Side-chain substitutions in a minibinder for a Streptomyces cysteine dioxygenase

The target is a cysteine dioxygenase from an unclassified Streptomyces. Its site is a set of strands and neighboring loops, which a 90-residue minibinder meets with a strand, a helix and its C-terminal tail. All structures and binding effects described here, however plausible, are computed rather than measured.

Target sequence: MPAETSMSGDESVVPALAAAFDDRDAGKALAALGELLDTPAPGRRPALWHPLGCFRLDLAGDASRRRYALHCWPRGERHPAARTLTVHRHAYALESLVIDGELRNRRFGGAPGGVRGPLYRAEGGGRLSVLKRTEEVAELEVVEDRLLGPGRFYAVSAADFHESRVANAGFCVTLTRTSPKLRPGAHALGGFTTPPVLLYRRTPVTETLLTRLMDHVGRQ

Starting binder: MIILKAGNGRLWLDDEGLFLETDDGEVYQLDSDDDDEERDRIQIDAFKKFIKKVDPDAQIPSKPSSREELAEMAKSALDYYSNGAKDYDD

Structure prediction before any mutation:
């Protein structure tokens, strides 16, 4: 944690948020989120555009070292590098609640004869994301495909490959809980013609977009 | 001072700023306040050529559109290529 933002939240609110995720209780999660967002958060890390087309706002951590964040796919705006190598797995387990909008989540399993491609390891730091091709090849097929609206949860383990998509003209905000790191890093599935090394810049999100997110979430 | 060399060029950060020297000996300060759309494009192209020499396999799918974006990316690339790869998780 490079900043004190993770320590600035209301510690009583974070246990309520954790319980809401444990119970898959969307109403309780929204109430806790509202209280958390009303609490001053000095030193919060800036929100950055993710190469997958959304931006992330870190919110808090709980006593079990799990992290809570918002992910936003704003209407009509995406990072220019969006939609490259979108099938990925995290270094951690992830649970997600759709706050508003609509999101398609597909989970993939290994299958002989599935979509075959080289795995890329996620590397970098700061404002740079690097996808570097490894010697490993995966074969993957869709094993779960869900269209999710407000109040719905999904979960992926650190072993699961998945892809979250929001229509280009669409909008979505999710609230996520992620586990502590379970492996060194994330991976993405590429194509055999995909360049061996891809350098992506993580662009800061404008204050205008952050204000729109906060106004939108506050109306929920 | 952190410095990354490739060919006759170099990319470095010192107490004066972030600089790129091309193979032809041109020196650009990437983090200067001077904004000029043509200079920005020239410097972005120079940076891409330099990175290609550092890492011939590298591609930049979404190039910087301003010198501020260029400077941020170049500073991060200098750190990445000088200090070794770090695993990254979202």
């Amino acid at each position: 944690m490079p900043a004190e933002t993770s320590m600035s939240g209301d510690e009583s609110v974070v246990p309520a948020l954790a319980a809401a995720f444990d119970d898959r209780d969307a109403g309780k999660a929204l109430a806790a989120l509202g209280e958390l967002l009303d609490t001053p958060a000095p030193g919060r890390r800036p929100a950055l555009w993710h190469p997958l087309g959304c931006f992330r706002l870190d919110l808090a951590g709980d006593a079990s070292r799990r992290r809570y964040a918002l992910h936003c796919w704003p209407r009509g705006e995406r990072h220019p590098a969006a939609r490259t190598l979108t099938v990925h797995r995290h270094a951690y387990a992830l649970e997600s609640l759709v706050i508003d909008g609509e999101l398609r989540n597909r989970r993939f399993g290994g299958a002989p004869g599935g979509v075959r491609g080289p795995l890329y390891r996620a590397e970098g730091g700061g404002r740079l994301s690097v996808l570097k091709r490894t010697e490993e090849v995966a074969e993957l097929e869709v094993v779960e495909d869900r269209l999710l609206g407000p109040g719905r949860f999904y979960a992926v383990s650190a072993a699961d490959f998945h892809e979250s998509r929001v229509a280009n003209a669409g909008f979505c905000v999710t609230l996520t809980r992620t586990s502590p790191k379970l492996r060194p890093g994330a991976h993405a599935l590429g194509g055999f013609t995909t360049p061996p090394v891809l350098l992506y810049r993580r662009t800061p999100v404008t204050e205008t977009l952050l204000t729109r997110l906060m106004d939108h979430v506050g109306r929920q | 001072m952190i410095i990354l060399k490739a060919g006759n060029g170099r990319l470095w950060l010192d107490d004066e700023g972030l600089f790129l020297e091309t193979d032809d000996g041109e020196v650009y300060q990437l983090d200067s306040d001077d904004d000029d759309e043509e200079r920005d494009r020239i410097q972005i192209d120079a940076f891409k050529k330099f990175i290609k020499k550092v890492d011939p396999d590298a591609q930049i799918p979404s190039k910087p559109s301003s010198r501020e974006e260029l400077a941020e990316m170049a500073k991060s690339a200098l750190d990445y290529y000088s200090n070794g790869a770090k695993d990254y998780d979202d």

At the start, binder residues 58 to 61 run alongside the target strand around Val197 and Leu199. The binder's second helix lies across target Arg127, Leu128 and Arg201, and its tail passes target Ala122 to Gly124. Every substitution is in the binder, and each variant is compared with the baseline, the best design up to that point.

Mutant p.Met73Phe shows enhanced predicted binding. Methionine at this helix position rests against target Leu128, Leu199 and Arg201. Phenylalanine keeps those neighbors and reaches Tyr200 as well, although binder Glu69 loses its packing against Arg201. A large, rigid, nonpolar ring probably fills this space better than a flexible chain. Phe73 joins the baseline.

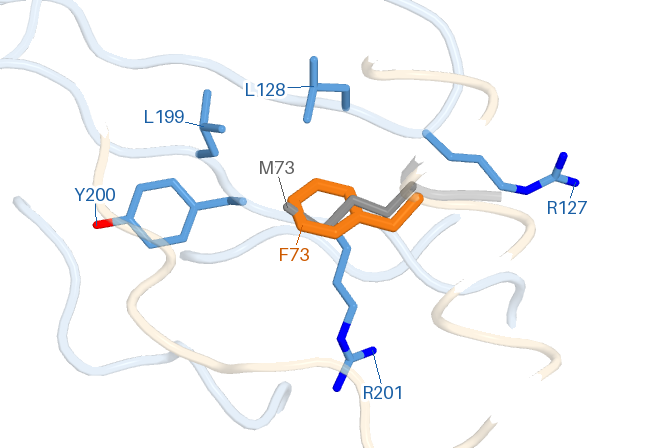
Substitution p.Met73Phe, with the old side chain in gray, the new one in orange, and target residues including Leu128, Leu199, Tyr200 and Arg201 in blue. These views use one predicted model apiece and draw its polar contacts as dashes; some don't hold up in repeat predictions, and the text doesn't count them.

The p.Asp90Ile form is predicted to grip the target far less tightly. The terminal aspartate lies against target His50 and forms salt bridges with Arg56 and Arg202. The isoleucine variant cannot be placed reliably, so its contacts are unknown, but removing an acidic side chain from between arginines is a likely cause. Asp90 stays.

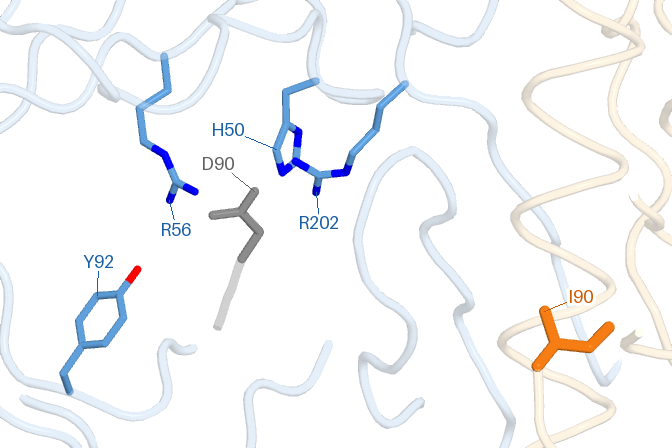
Substitution p.Asp90Ile, overlaid on the earlier design's pose, with target His50, Arg56, Tyr92 and Arg202.

Predicted affinity for p.Asp89Ile is severely compromised. This tail aspartate touches target Tyr92, and with isoleucine no trustworthy bound arrangement emerges. That modest contact does not explain so large an effect. The baseline keeps Asp89.

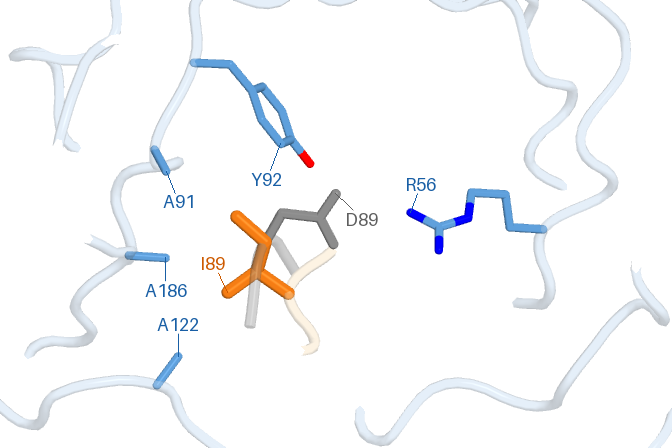
Substitution p.Asp89Ile near target Arg56, Tyr92 and Ala186.

With mutant p.Pro61Leu, modelled binding is enhanced. At this strand position either residue lies against target Leu198 and Tyr200, but leucine adds a backbone hydrogen bond to Leu199. Proline has no amide hydrogen to donate, so the gain plausibly comes from fuller pairing of the strands. Binder Phe73 loses contact with target Leu199 in the process. Leu61 is carried forward.

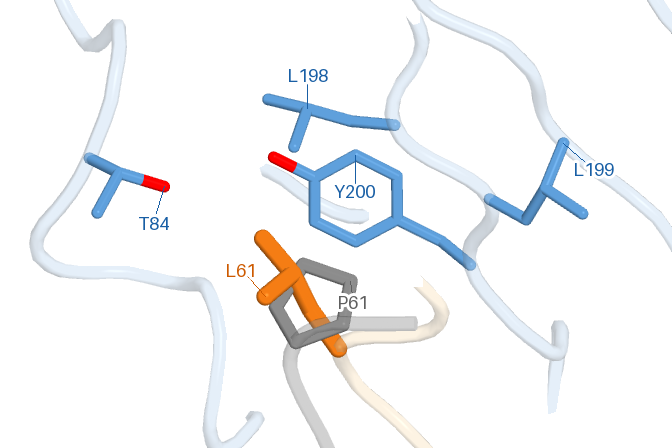
Substitution p.Pro61Leu beside target Leu198, Leu199 and Tyr200.

The p.Asp87His form is expected to hold the target about as tightly as the baseline. The tail aspartate pairs with target Lys181 and touches Pro184 and Gly185, whereas histidine only grazes Ala122 to Gly124. Binder Tyr88 also lets go of target Arg202. New contacts may compensate, as binder Leu61 meets target Ala81 and binder Ser62 bonds to the backbone of target Arg201. Asp87 is retained.

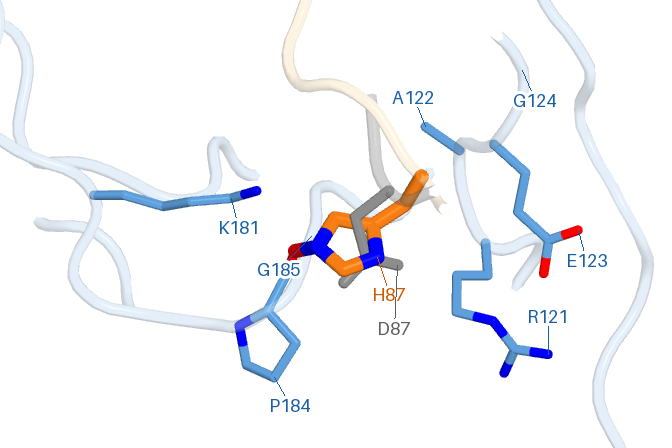
Substitution p.Asp87His with target Ala122, Glu123, Gly124, Lys181 and Pro184.

Computed affinity for p.Tyr80Glu is badly compromised. From the helix, tyrosine hydrogen-bonds to target Glu123 and covers Gly124, Leu128 and Val130. The glutamate variant has no dependable placement. Presumably it gives up the ring's nonpolar cover while bringing a negative charge close to Glu123. Tyr80 stays.

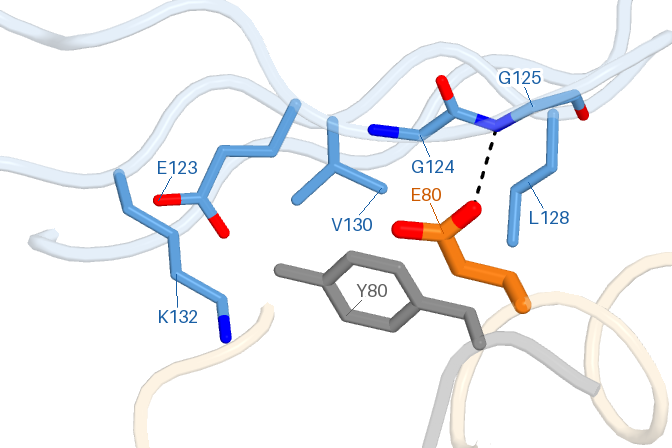
Substitution p.Tyr80Glu among target Glu123, Gly124, Leu128 and Val130.

Mutant p.Asp55Leu has diminished predicted binding. In the loop before the binder's strand, aspartate only brushes target Val197, while leucine settles against Leu199. Binder Gln59, Leu61 and Ser62 gain contacts too, so the contacts do not account for the decline. The substitution is dropped.

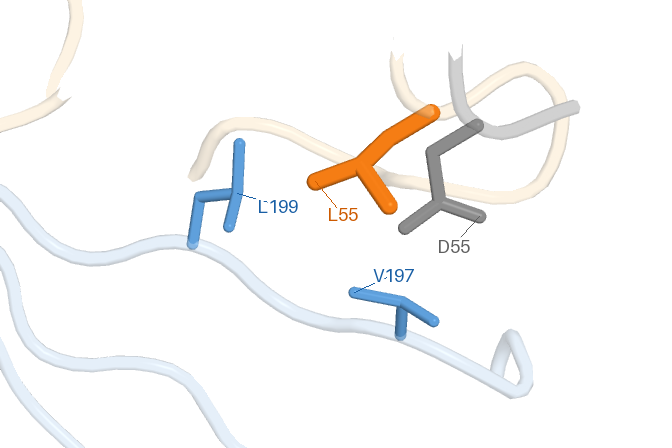
Substitution p.Asp55Leu beside target Val197 and Leu199.

The p.Leu61Phe form is modelled to grip about as tightly as the baseline. Phenylalanine keeps the contacts with target Leu198 and Tyr200 and the backbone bond to Leu199, and extends to Ala81. Binder Ser62 gains a bond to the backbone of target Arg201. The tie suggests that backbone pairing matters more here than extra bulk. Leu61 remains.

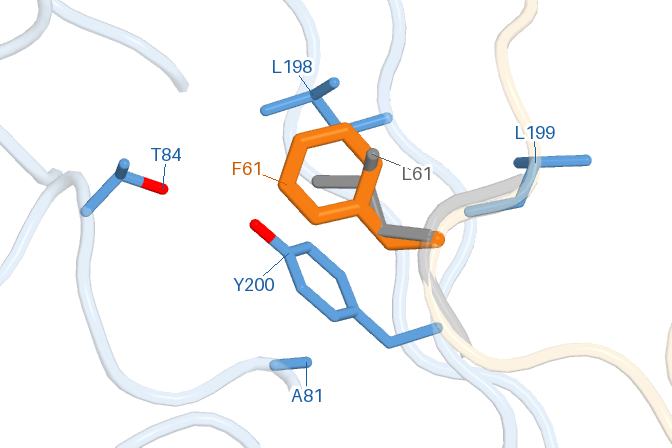
Substitution p.Leu61Phe with target Ala81, Leu198, Leu199 and Tyr200.

Predicted affinity for p.Phe73His is compromised. Phenylalanine touches target Leu128, Tyr200 and Arg201, and histidine keeps only Arg201. Among other shifts, binder Glu69 loses its salt bridge to that arginine. The smaller, more polar ring seems a poorer match for the nonpolar surface around Leu128. Phe73 is kept.

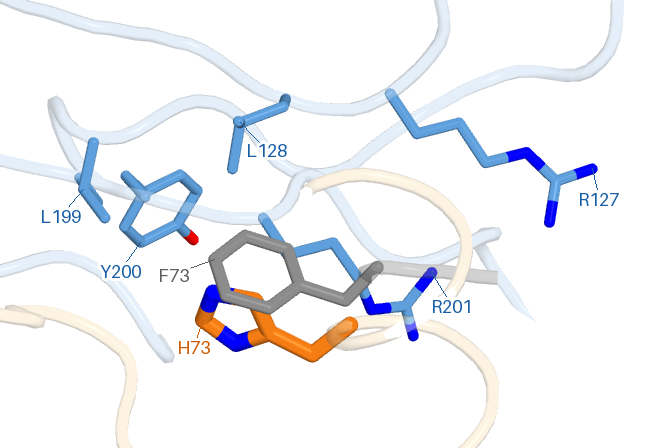
Substitution p.Phe73His facing target Leu128, Tyr200 and Arg201.

In mutant p.Asp89Tyr, computed binding is diminished. Tyrosine retains aspartate's contact with target Tyr92 and adds His50 and Ala186, yet the wider footprint does not pay. Together with the isoleucine result, this suggests that the position favors a small or acidic side chain, though the contacts do not show why. Asp89 stays.

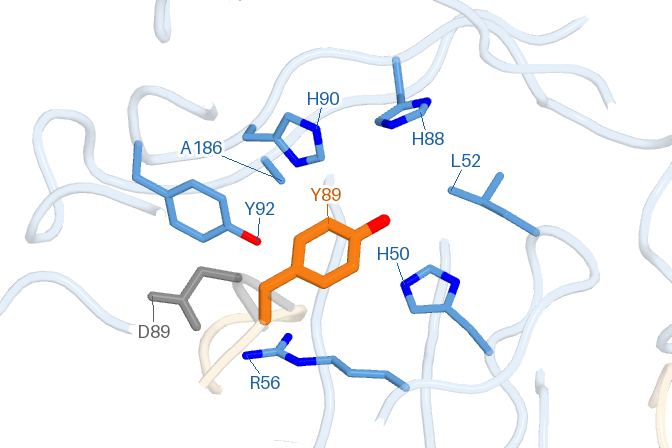
Substitution p.Asp89Tyr among target His50, Arg56, Tyr92 and Ala186.

The p.Ser62Asn form is predicted to grip the target far more tightly. Just past the binder's strand, serine only skims target His79 and Leu199 to Arg201. Asparagine hydrogen-bonds to target His79, Thr203 and the backbone of Arg201, and its own backbone also bonds to that arginine. Binder Leu61 gains a backbone bond to Arg201 too. The longer amide side chain, both donor and acceptor, appears to fasten the end of the paired strands. Asn62 enters the baseline.

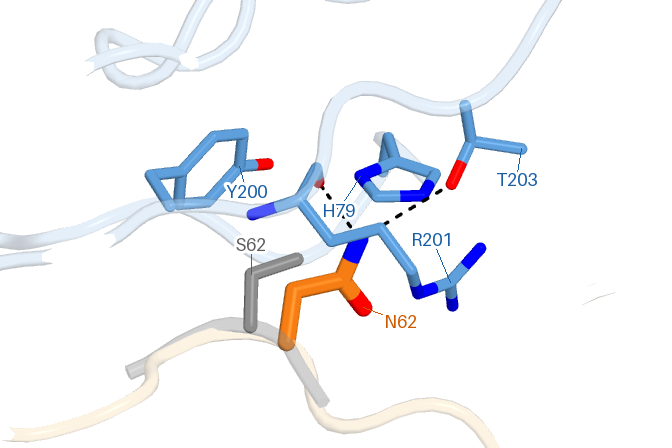
Substitution p.Ser62Asn with target His79, Tyr200, Arg201 and Thr203.

Modelled affinity for p.Ala58Val is compromised. Alanine on the binder's strand fits against target Val197 and Leu199, while valine touches only Leu199. The branched side chain may be too bulky for this close approach, and gains at binder Phe73, Asp87 and Tyr88 do not make up the difference. Ala58 is retained.

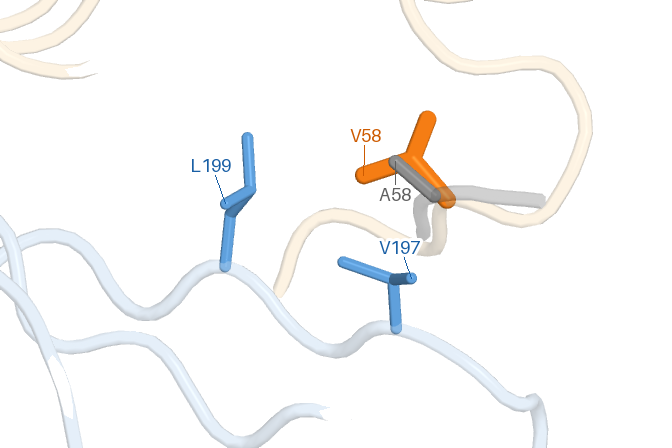
Substitution p.Ala58Val beside target Val197 and Leu199.

Mutant p.Phe73Ser shows greatly diminished predicted binding. In the current baseline the ring lies against target Leu128 and Arg201, and serine exchanges that packing for a hydrogen bond to the arginine. The bonds from binder Leu61 to target Arg201 and from binder Asn62 to target Thr203 also disappear. As with histidine, polarity seems a poor replacement for nonpolar bulk. Phe73 stays.

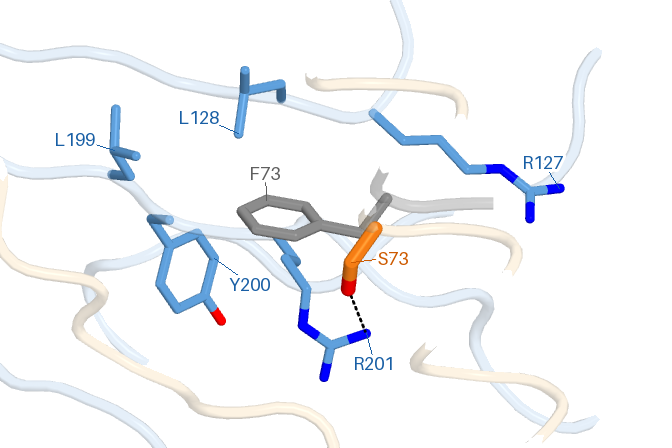
Substitution p.Phe73Ser near target Leu128, Leu199 and Arg201.

The p.Glu72Leu form is expected to hold the target far less tightly. Leucine on the helix still touches target Arg127 but cannot form glutamate's salt bridge with it. The strand-end bonds to target Arg201 and Thr203 are lost again, along with binder Leu61's contact with target Tyr200. The charge pair probably helps seat the helix. Glu72 is kept.

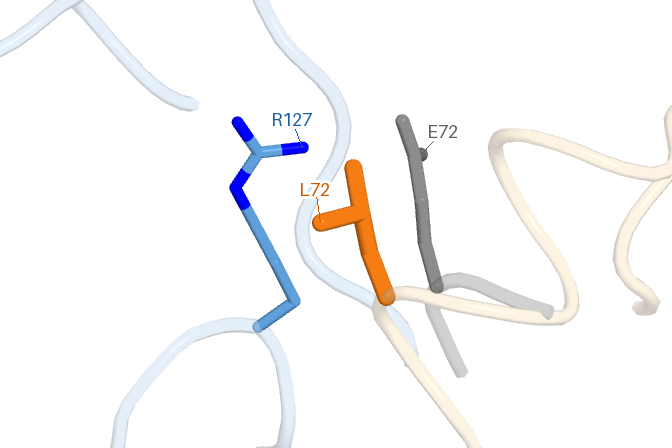
Substitution p.Glu72Leu opposite target Arg127.

Computed affinity for p.Ile60Leu is compromised. Both isomers meet target Leu199, but with leucine the neighboring binder Leu61 loses its contact with target Tyr200, and the strand-end bonds to Arg201 and Thr203 lapse. Isoleucine's beta branching favors an extended backbone and may keep this segment aligned. Ile60 remains.

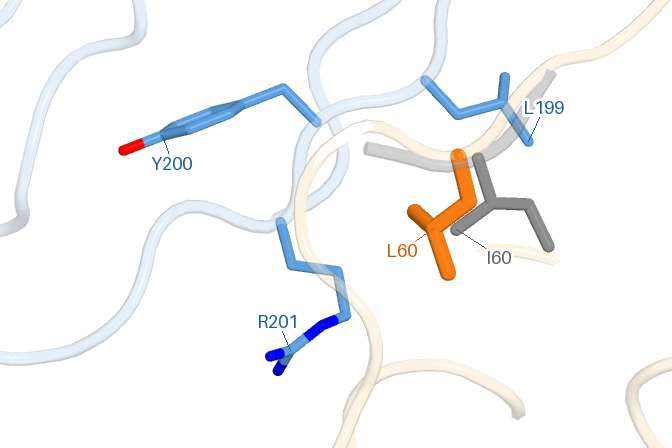
Substitution p.Ile60Leu alongside target Leu199, Tyr200 and Arg201.

For mutant p.Glu72Tyr, predicted binding is sharply diminished. Like leucine, tyrosine rests against target Arg127 without a salt bridge, and the same contacts of binder Leu61 and Asn62 are lost. With aliphatic and aromatic replacements faring alike, negative charge is the likely requirement. Glu72 stays.

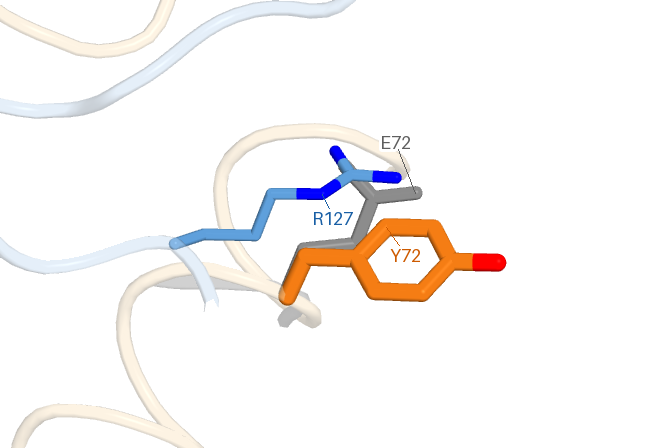
Substitution p.Glu72Tyr next to target Arg127.

The p.Tyr80Thr form is modelled to grip far less tightly. Threonine still touches target Gly124 and Leu128 but loses tyrosine's contact with Val130 and its hydrogen bond to Glu123. The strand-end bonds to target Arg201 and Thr203 go as well. A hydroxyl on a short side chain apparently cannot replace the ring's reach and surface. Tyr80 is retained.

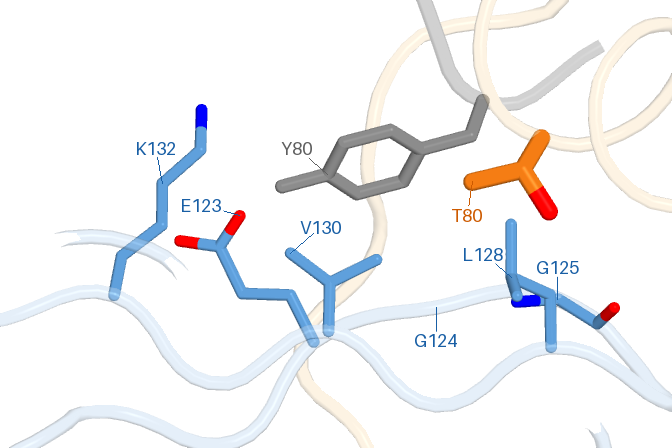
Substitution p.Tyr80Thr with target Glu123, Gly124, Leu128 and Val130.

Predicted affinity for p.Ala85His is essentially unaltered. Alanine in the tail sits against target Glu123, while histidine makes only glancing contact with Glu123 and Lys132. The position seems peripheral enough to accept a larger residue without benefiting from it. Ala85 stays.

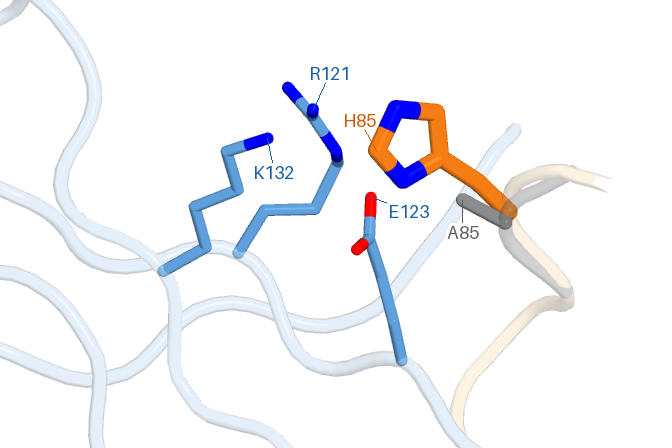
Substitution p.Ala85His near target Arg121, Glu123 and Lys132.

The best design overall combines p.Met73Phe, p.Pro61Leu and p.Ser62Asn. It is predicted to bind far better than the start, and its interface is modelled with confidence.

Final binder: MIILKAGNGRLWLDDEGLFLETDDGEVYQLDSDDDDEERDRIQIDAFKKFIKKVDPDAQILNKPSSREELAEFAKSALDYYSNGAKDYDD

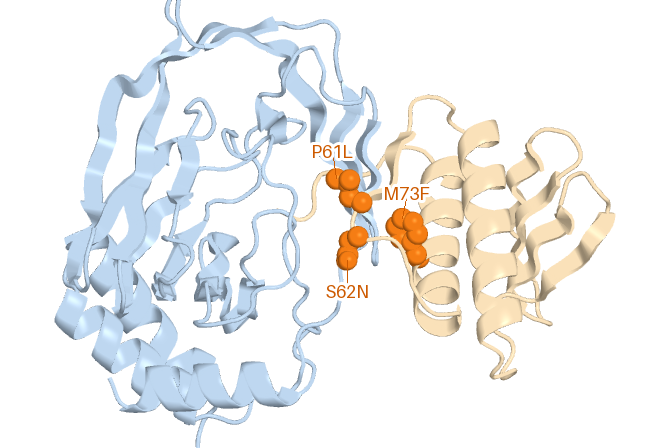
The whole final complex, with the target in pale blue, the binder in pale orange and the side chains that differ from the start as orange spheres.

For this target, the predictions favor a binder strand paired with target Val197 to Arg201. That strand does best with a small alanine at binder position 58, isoleucine at 60, and a nonpolar residue with a free backbone amide, leucine or phenylalanine, at 61. Asparagine at 62 completes it by bonding to target His79, Arg201 and Thr203. On the binder's helix, the favored residues are glutamate at 72 opposite target Arg127, phenylalanine at 73 against target Leu128 and Arg201, and tyrosine at 80 spanning target Glu123, Leu128 and Val130. In the tail, aspartate is preferred at 89 and 90, while 85 and 87 tolerate histidine.

The same predictions argue against proline or serine in place of binder Leu61 and Asn62 respectively, added bulk at 58, uncharged residues at 72, smaller polar residues at 73 or 80, and hydrophobic replacements for the aspartates at 55, 89 and 90. As positions 55 and 89 show, touching more of the target does not by itself improve predicted binding.